# Fitting a minibinder to a GST C-terminal domain protein

A tryptophan sits among the tyrosines, phenylalanines and aliphatic side chains of a largely helical site on the target, a GST C-terminal domain-containing protein from Brassica cretica. The binder is a 65-residue miniprotein that meets it with two helices and a loop. All structures and outcomes here are computed predictions, not laboratory measurements.

Target sequence: MFNGFCLLEVVYEPADKIWSTKGEVQEKAKKEYIEALKILESELGNKPYFGGDNFGFIDIAMTGYYMWFEASEKCGNFSIEPECPTLMASAKRCLQRDSVVNSVPEPEKIVEFAFKIRKIYCV

Starting binder: SRAREFIKFHLPMLESKDGQQYFLKALKIFDPGDSEEDKEIIEEGIDAVNDDKKIEKFVKKILNN

Predicted structure:
Amino acid sequence: MFNGFCLLEVVYEPADKIWSTKGEVQEKAKKEYIEALKILESELGNKPYFGGDNFGFIDIAMTGYYMWFEASEKCGNFSIEPECPTLMASAKRCLQRDSVVNSVPEPEKIVEFAFKIRKIYCV
Amino acid sequence: SRAREFIKFHLPMLESKDGQQYFLKALKIFDPGDSEEDKEIIEEGIDAVNDDKKIEKFVKKILNN
């Protein structure tokens, strides 16, 4: 039933604006981003993974969203966890898996990259 | 396009060989549907993995326009 790929545009565009803007444009993007993440949270329900009790194929795809969470929070000066606690728990669970840890850059590198984006856009 | 945005989220994985293999798995899982553009972008991404020059060209294509 759930297809995370249908949410790609709804998640990516606000995330991009959080990284690359400021002021009212950024504040609107933060609201849209949280709204999109709440849809994902609702689809996840009480499951530890989108694949259910075990890390599945959908969770592989979701890792791309998860690895930007900290960067987005820092760029927008806000927190995802109060609004999406179950999704955040699953994201941390995925990011801590050995196969994911070895495949994804350190969170600090992604944060650093996001702030380079801000510098390019003079924000 | 859905494929282009999916790929943009995963671009940081391309910085390492282990990440490139994960990126390959992510592309193979992605469902492009009936979009010929998305199918072509996914196939180009799959073809680029393990070739540093193809990766560089692919990343520039994804980030440009």

Each trial alters the working design, the best binder so far, and is judged against it.

## The first helix and its neighbours

With Glu5His, would the binder hold the target more firmly? Yes, the predicted hold is firmer, and His5 enters the working design. Glu5, on the first helix, rests against target Tyr12. Histidine keeps that contact and hydrogen-bonds to target Glu9, while binder Lys8 gains a hydrogen bond to Tyr12. Replacing an acid near another acid with a hydrogen-bond donor probably helps.

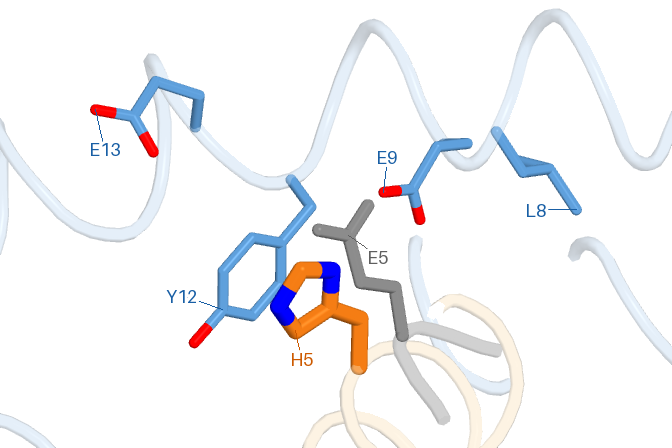
Glu5His, with the old side chain gray, the new one orange, and target Leu8, Glu9, Tyr12 and Glu13 blue. Only one of the repeated predictions is pictured each time, with dashes for its possible hydrogen bonds; the discussion ignores those that don't recur across predictions.

Is Ala26Met/Phe30Trp good or bad for binding? Very bad, by prediction. Ala26, on the second helix, grazes target Ile60, and Phe30, in the loop, lies against target Phe5. The variant cannot be placed reliably. Crowding by either larger side chain is plausible.

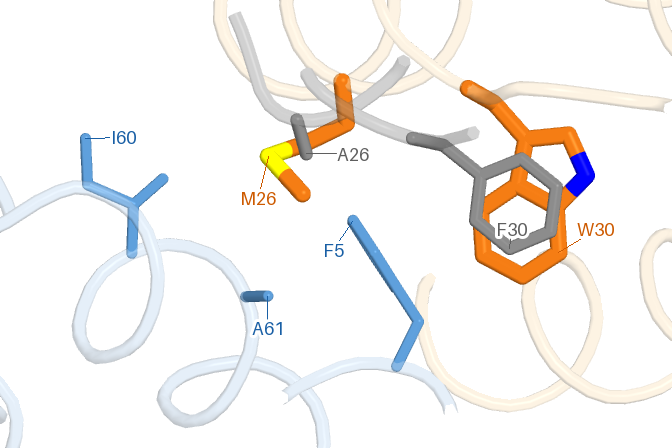
Ala26Met/Phe30Trp beside target Phe5, Ile60 and Ala61.

## The patch around target Ile60 and Thr63

How does Tyr22Gln affect recognition of the target? Predicted recognition suffers. On the second helix, Tyr22 nestles among target Ile60, Thr63, Val100 and Ser103, hydrogen-bonding to Thr63 and the Ile60 backbone. Glutamine retains only the Ser103 contact, suggesting that a slim polar chain cannot replace a ring here.

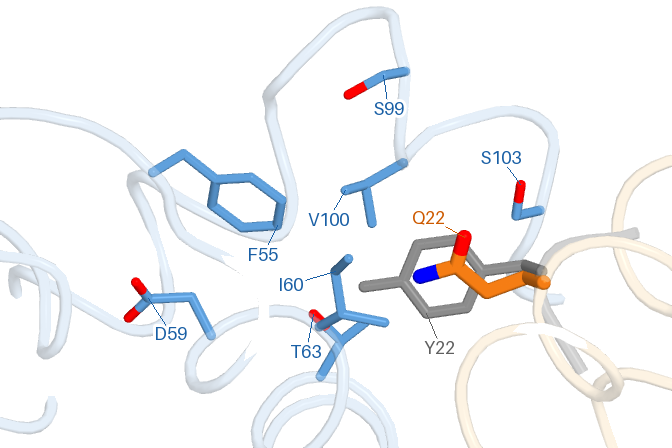
Tyr22Gln among target Ile60, Thr63, Val100 and Ser103.

Would Tyr22Trp compromise the binder's hold? Unlikely: the modelled hold tightens, and Trp22 is carried forward. The larger ring keeps tyrosine's packing partners and backbone hydrogen bond, and also reaches target Phe55 and Ser99. That coverage seems to outweigh losing the Thr63 hydrogen bond and binder Asp18's contacts with target Asn102 and Ser103.

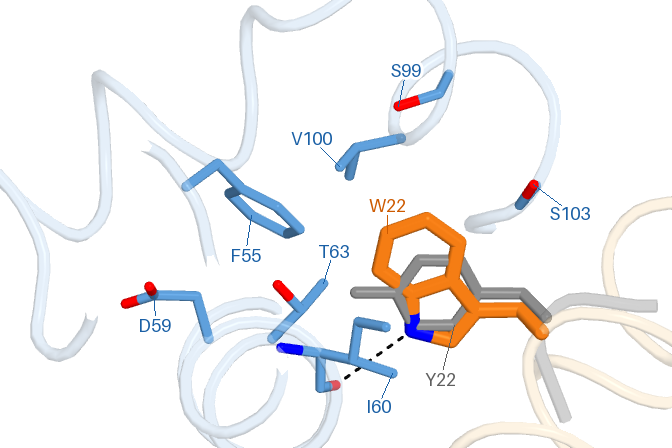
Tyr22Trp among target Phe55, Ile60, Thr63, Ser99 and Val100.

## Along the first helix and across to the loop

Would Arg2Lys give a firmer grip? No, the expected grip is weaker. Both side chains lie against target Glu9 from the start of the first helix, so the contacts do not explain the difference.

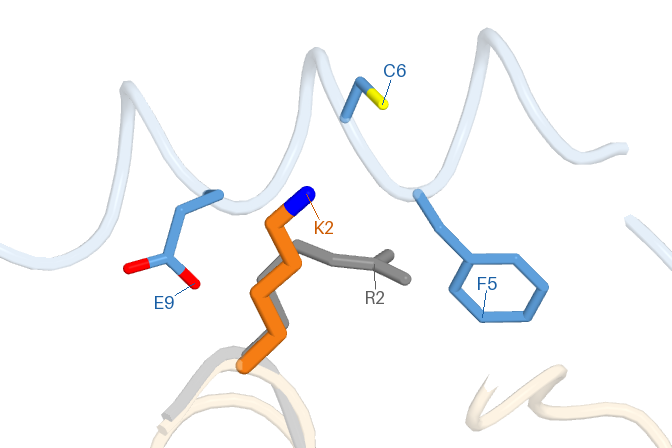
Arg2Lys near target Phe5, Cys6 and Glu9.

Is Phe9Lys/Asp18Ser good or bad for binding? The prediction is very bad, with no dependable bound arrangement. Binder Phe9 normally sits among target Tyr12, Ala15, Trp19, Tyr65 and Trp68, whereas Asp18 only brushes target Asn102 and Ser103. A charge in that aromatic pocket is a likely cause, though serine may contribute.

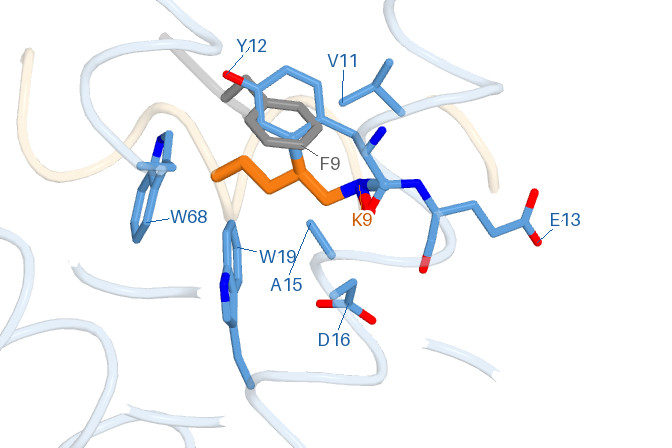
Phe9Lys among target Tyr12, Ala15, Trp19 and Trp68.

What does Met13Ala do to recognition? Computed recognition suffers greatly. Methionine extends from the first helix to target Thr63 and Met67, while alanine merely skims target Ser103, Val104 and Pro105. Binder Trp22 also loses its hydrogen bond to the target backbone. The long nonpolar chain probably fills space that a methyl group leaves empty.

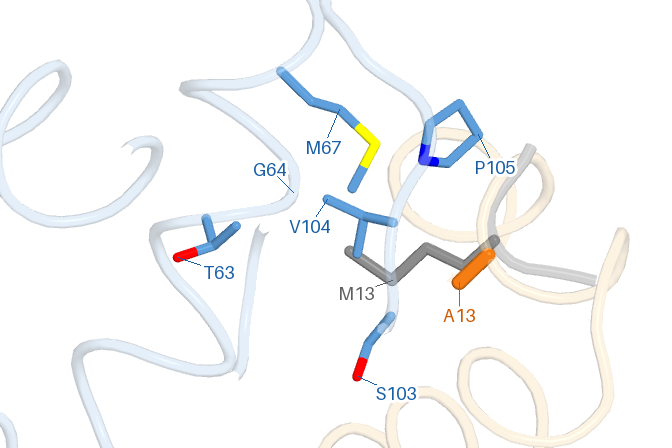
Met13Ala near target Thr63, Met67, Val104 and Pro105.

Is Ile29Phe/Phe30Leu likely to compromise the hold? Yes, severely, in the model. Ile29 contacts target Phe57, Ile60 and Ala61, and phenylalanine trades Ile60 for Ile58. Leu30 still meets target Phe5, but binder His10 loses its hydrogen bond to the target Ala61 backbone. Together, the new shapes may shift how the binder sits.

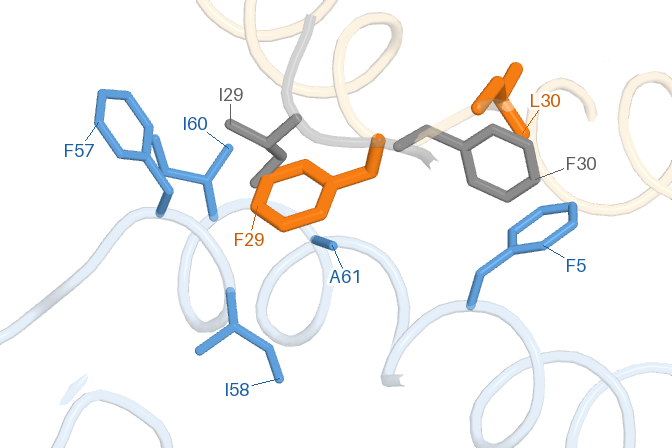
Ile29Phe/Phe30Leu beside target Phe5, Phe57, Ile58 and Ile60.

Would the binder hold on more firmly with His5Tyr? No, the predicted hold is far weaker. Tyrosine keeps target Tyr12 but leaves Glu9 for Glu13 and Asp16, giving up histidine's hydrogen bond. Binder Lys8 and His10 lose theirs too, and new salt bridges from Arg2 and Lys8 apparently cannot compensate.

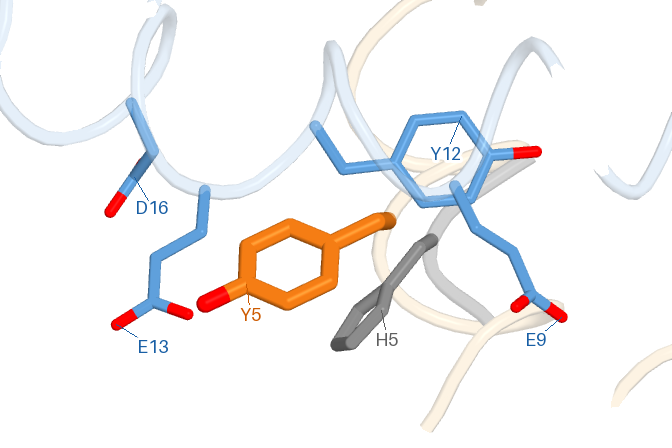
His5Tyr beside target Glu9, Tyr12, Glu13 and Asp16.

Good or bad for binding: Arg2Lys/Phe9Tyr? Very bad, as computed. Lys2 adds a salt bridge to target Glu9, and Tyr9 keeps phenylalanine's contacts while hydrogen-bonding to the target Tyr12 backbone. However, binder His5 lets go of Glu9, and Lys8 loses its bond to Tyr12. The new polar contacts may displace more useful ones.

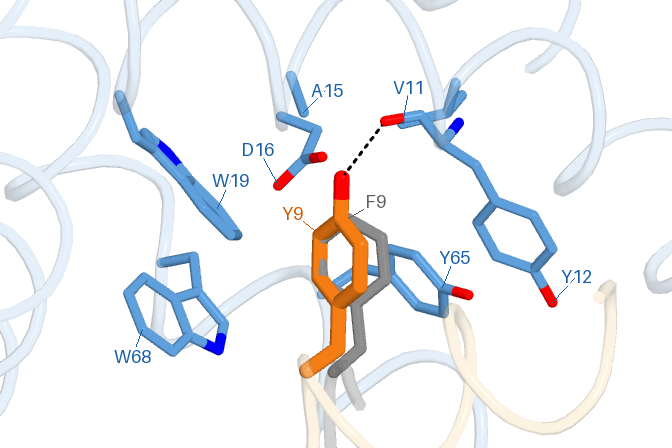
Phe9Tyr among target Tyr12, Trp19, Tyr65 and Trp68.

## The second helix and the flanking rings

How does Ala26Pro affect recognition? Predicted recognition suffers badly. Alanine's light touch on target Ile60 gives way to a binder with no trustworthy placement. Proline lacks the backbone NH that a helix relies on, so it may distort the second helix.

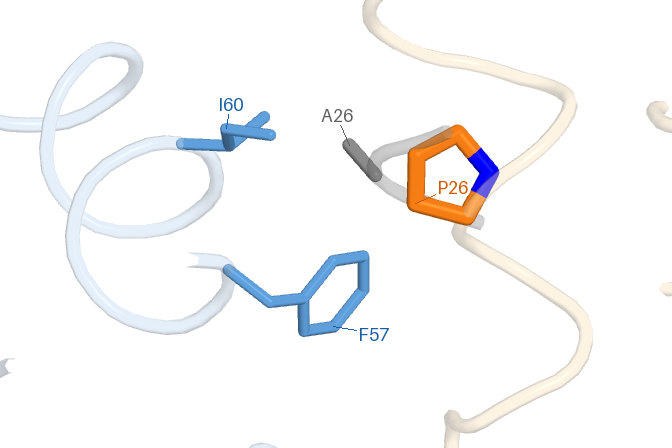
Ala26Pro beside target Phe57 and Ile60.

Would Phe6Tyr/Trp22Phe loosen the hold? Unlikely: it is predicted to tighten, and both substitutions join the working design. Tyr6, on the first helix, keeps target Phe5, Ala61 and Tyr65 and adds Leu8. Phe22 still covers target Ile60, Thr63, Val100 and Ser103, but gives up Phe55, Ser99 and the backbone hydrogen bond. That bond therefore looks dispensable, although neither substitution can be credited alone.

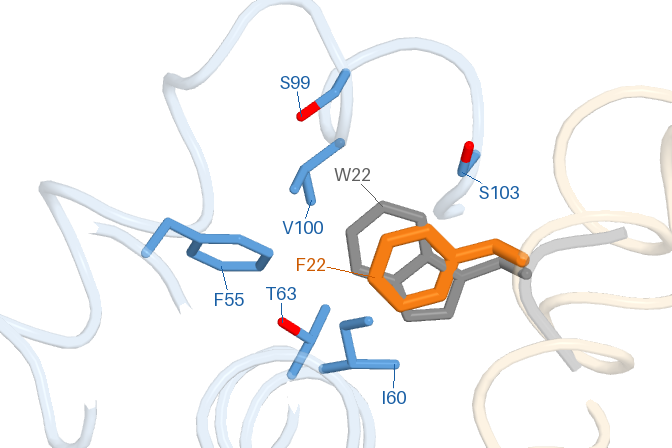
Trp22Phe among target Phe55, Ile60, Thr63, Val100 and Ser103.

Would Asp18Lys make the grip firmer? No, the modelled grip is far weaker, and the binder's position becomes uncertain. In the working design, Asp18 touches target Asn102 and makes a backbone hydrogen bond with Ser103. Reversing its charge may unsettle this end of the second helix, though the contacts offer no clear reason.

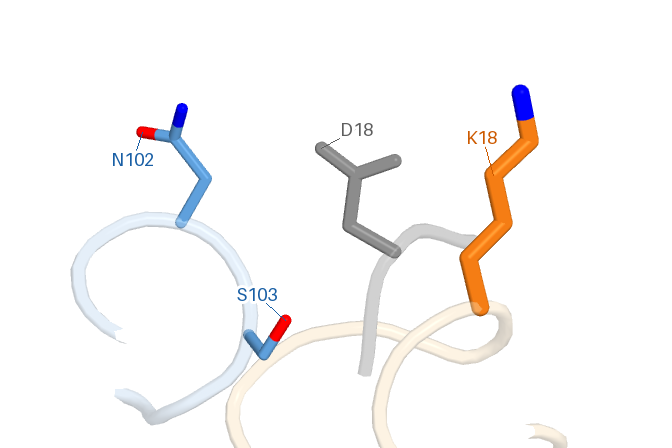
Asp18Lys, laid onto the earlier design's pose, near target Asn102 and Ser103.

Is Ala26Gln/Asp31Ser good or bad for binding? It is expected to be very bad. Ala26 lies just against target Ile60, and loop residue Asp31 meets target Met1 and Phe5. With both replaced, no convincing complex emerges. Position 26 may have little spare room, but losing aspartate could also matter.

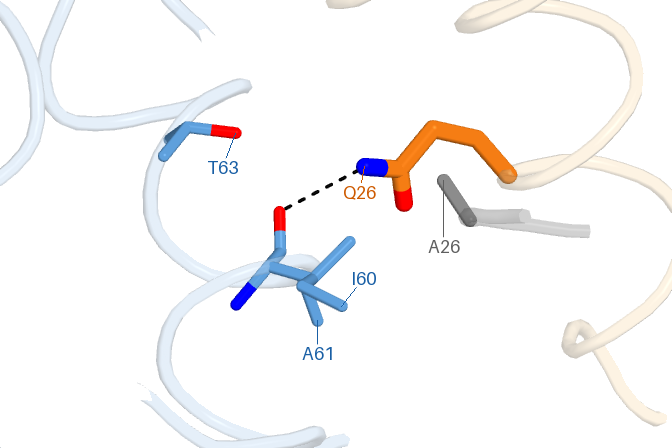
Ala26Gln beside target Ile60, Ala61 and Thr63.

What happens to recognition with Phe22Ile/Phe30Tyr? It falls sharply in the prediction, leaving no reliable binding mode. The pair removes the ring lying on target Ile60, Thr63, Val100 and Ser103 and adds a hydroxyl beside target Phe5. A need for an aromatic residue at position 22 would fit, though this trial does not isolate it.

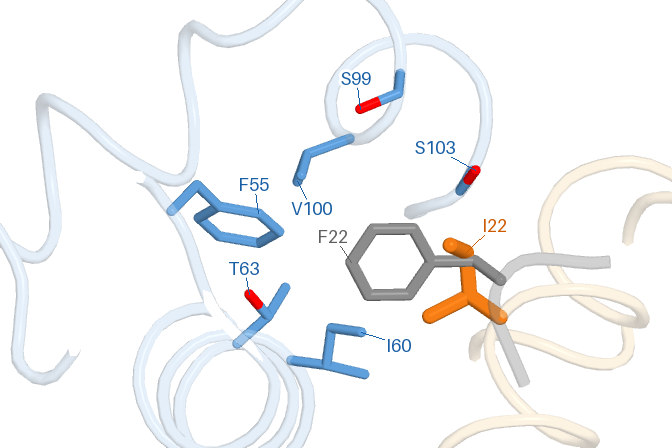
Phe22Ile among target Ile60, Thr63, Val100 and Ser103.

## The surface around target Trp68

Would His10Leu/Pro12Leu compromise the hold? Yes, the computed hold weakens. Leu10 cannot reproduce histidine's hydrogen bond to the target Ala61 backbone and scarcely reaches Gly64 and Met67. Leu12 keeps proline's contacts with target Trp68, Ile110 and Phe113 but loses Met67 and Pro105. Fit seems to matter more here than added hydrophobicity.

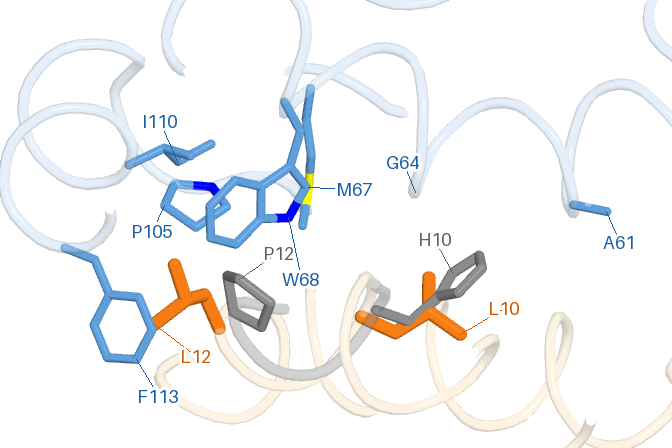
His10Leu/Pro12Leu near target Ala61, Gly64, Met67, Trp68 and Pro105.

With Arg4Lys/Phe9Tyr, would the binder hold more firmly? No, less firmly, the model predicts. Neither side chain at position 4 steadily touches the target. Tyr9 keeps phenylalanine's contacts and adds target Gly64, while binder Asp31 loses target Phe5. The contacts explain little, but both tyrosine variants are consistent with a cost for burying a hydroxyl in this pocket.

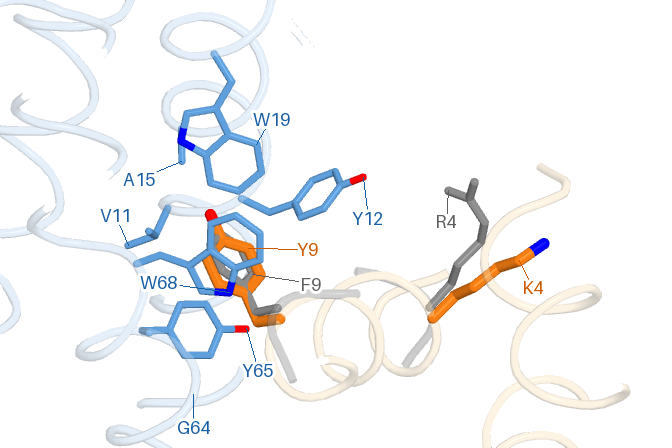
Arg4Lys/Phe9Tyr with target Tyr12, Trp19, Gly64, Tyr65 and Trp68.

## The whole interface

The best design carries Glu5His/Phe6Tyr/Tyr22Phe and is predicted to bind far better than the starting binder.

Final sequence: SRARHYIKFHLPMLESKDGQQFFLKALKIFDPGDSEEDKEIIEEGIDAVNDDKKIEKFVKKILNN

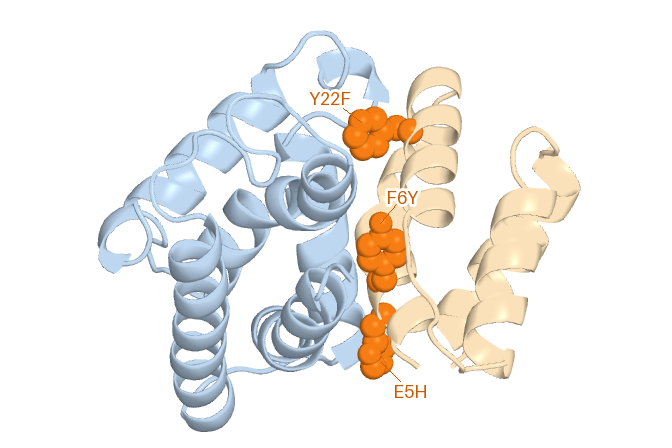
The final complex, with the target pale blue, the binder pale orange, and the side chains that differ from the start as orange spheres.

The predictions favor a closely fitted nonpolar core. On the binder's first helix, that means Phe9 in the pocket lined by target Trp19 and Trp68, compact Pro12, long Met13, and a ring at position 6. On the second, they favor an aromatic residue at 22, with Phe22 alongside Tyr6 the best combination tried, and small Ala26. Ile29 and loop residue Phe30 look worth keeping, though they, like Pro12 and His10, are tested only in paired substitutions.

Around that core, the predictions favor specific polar residues: His5 bonding to target Glu9, His10 to the target Ala61 backbone, arginine at 2 and aspartate at 18. They disfavor lysine or tyrosine at 9, tyrosine at 5, a truncated side chain at 13, loss of the ring at 22, and bulk or proline at 26.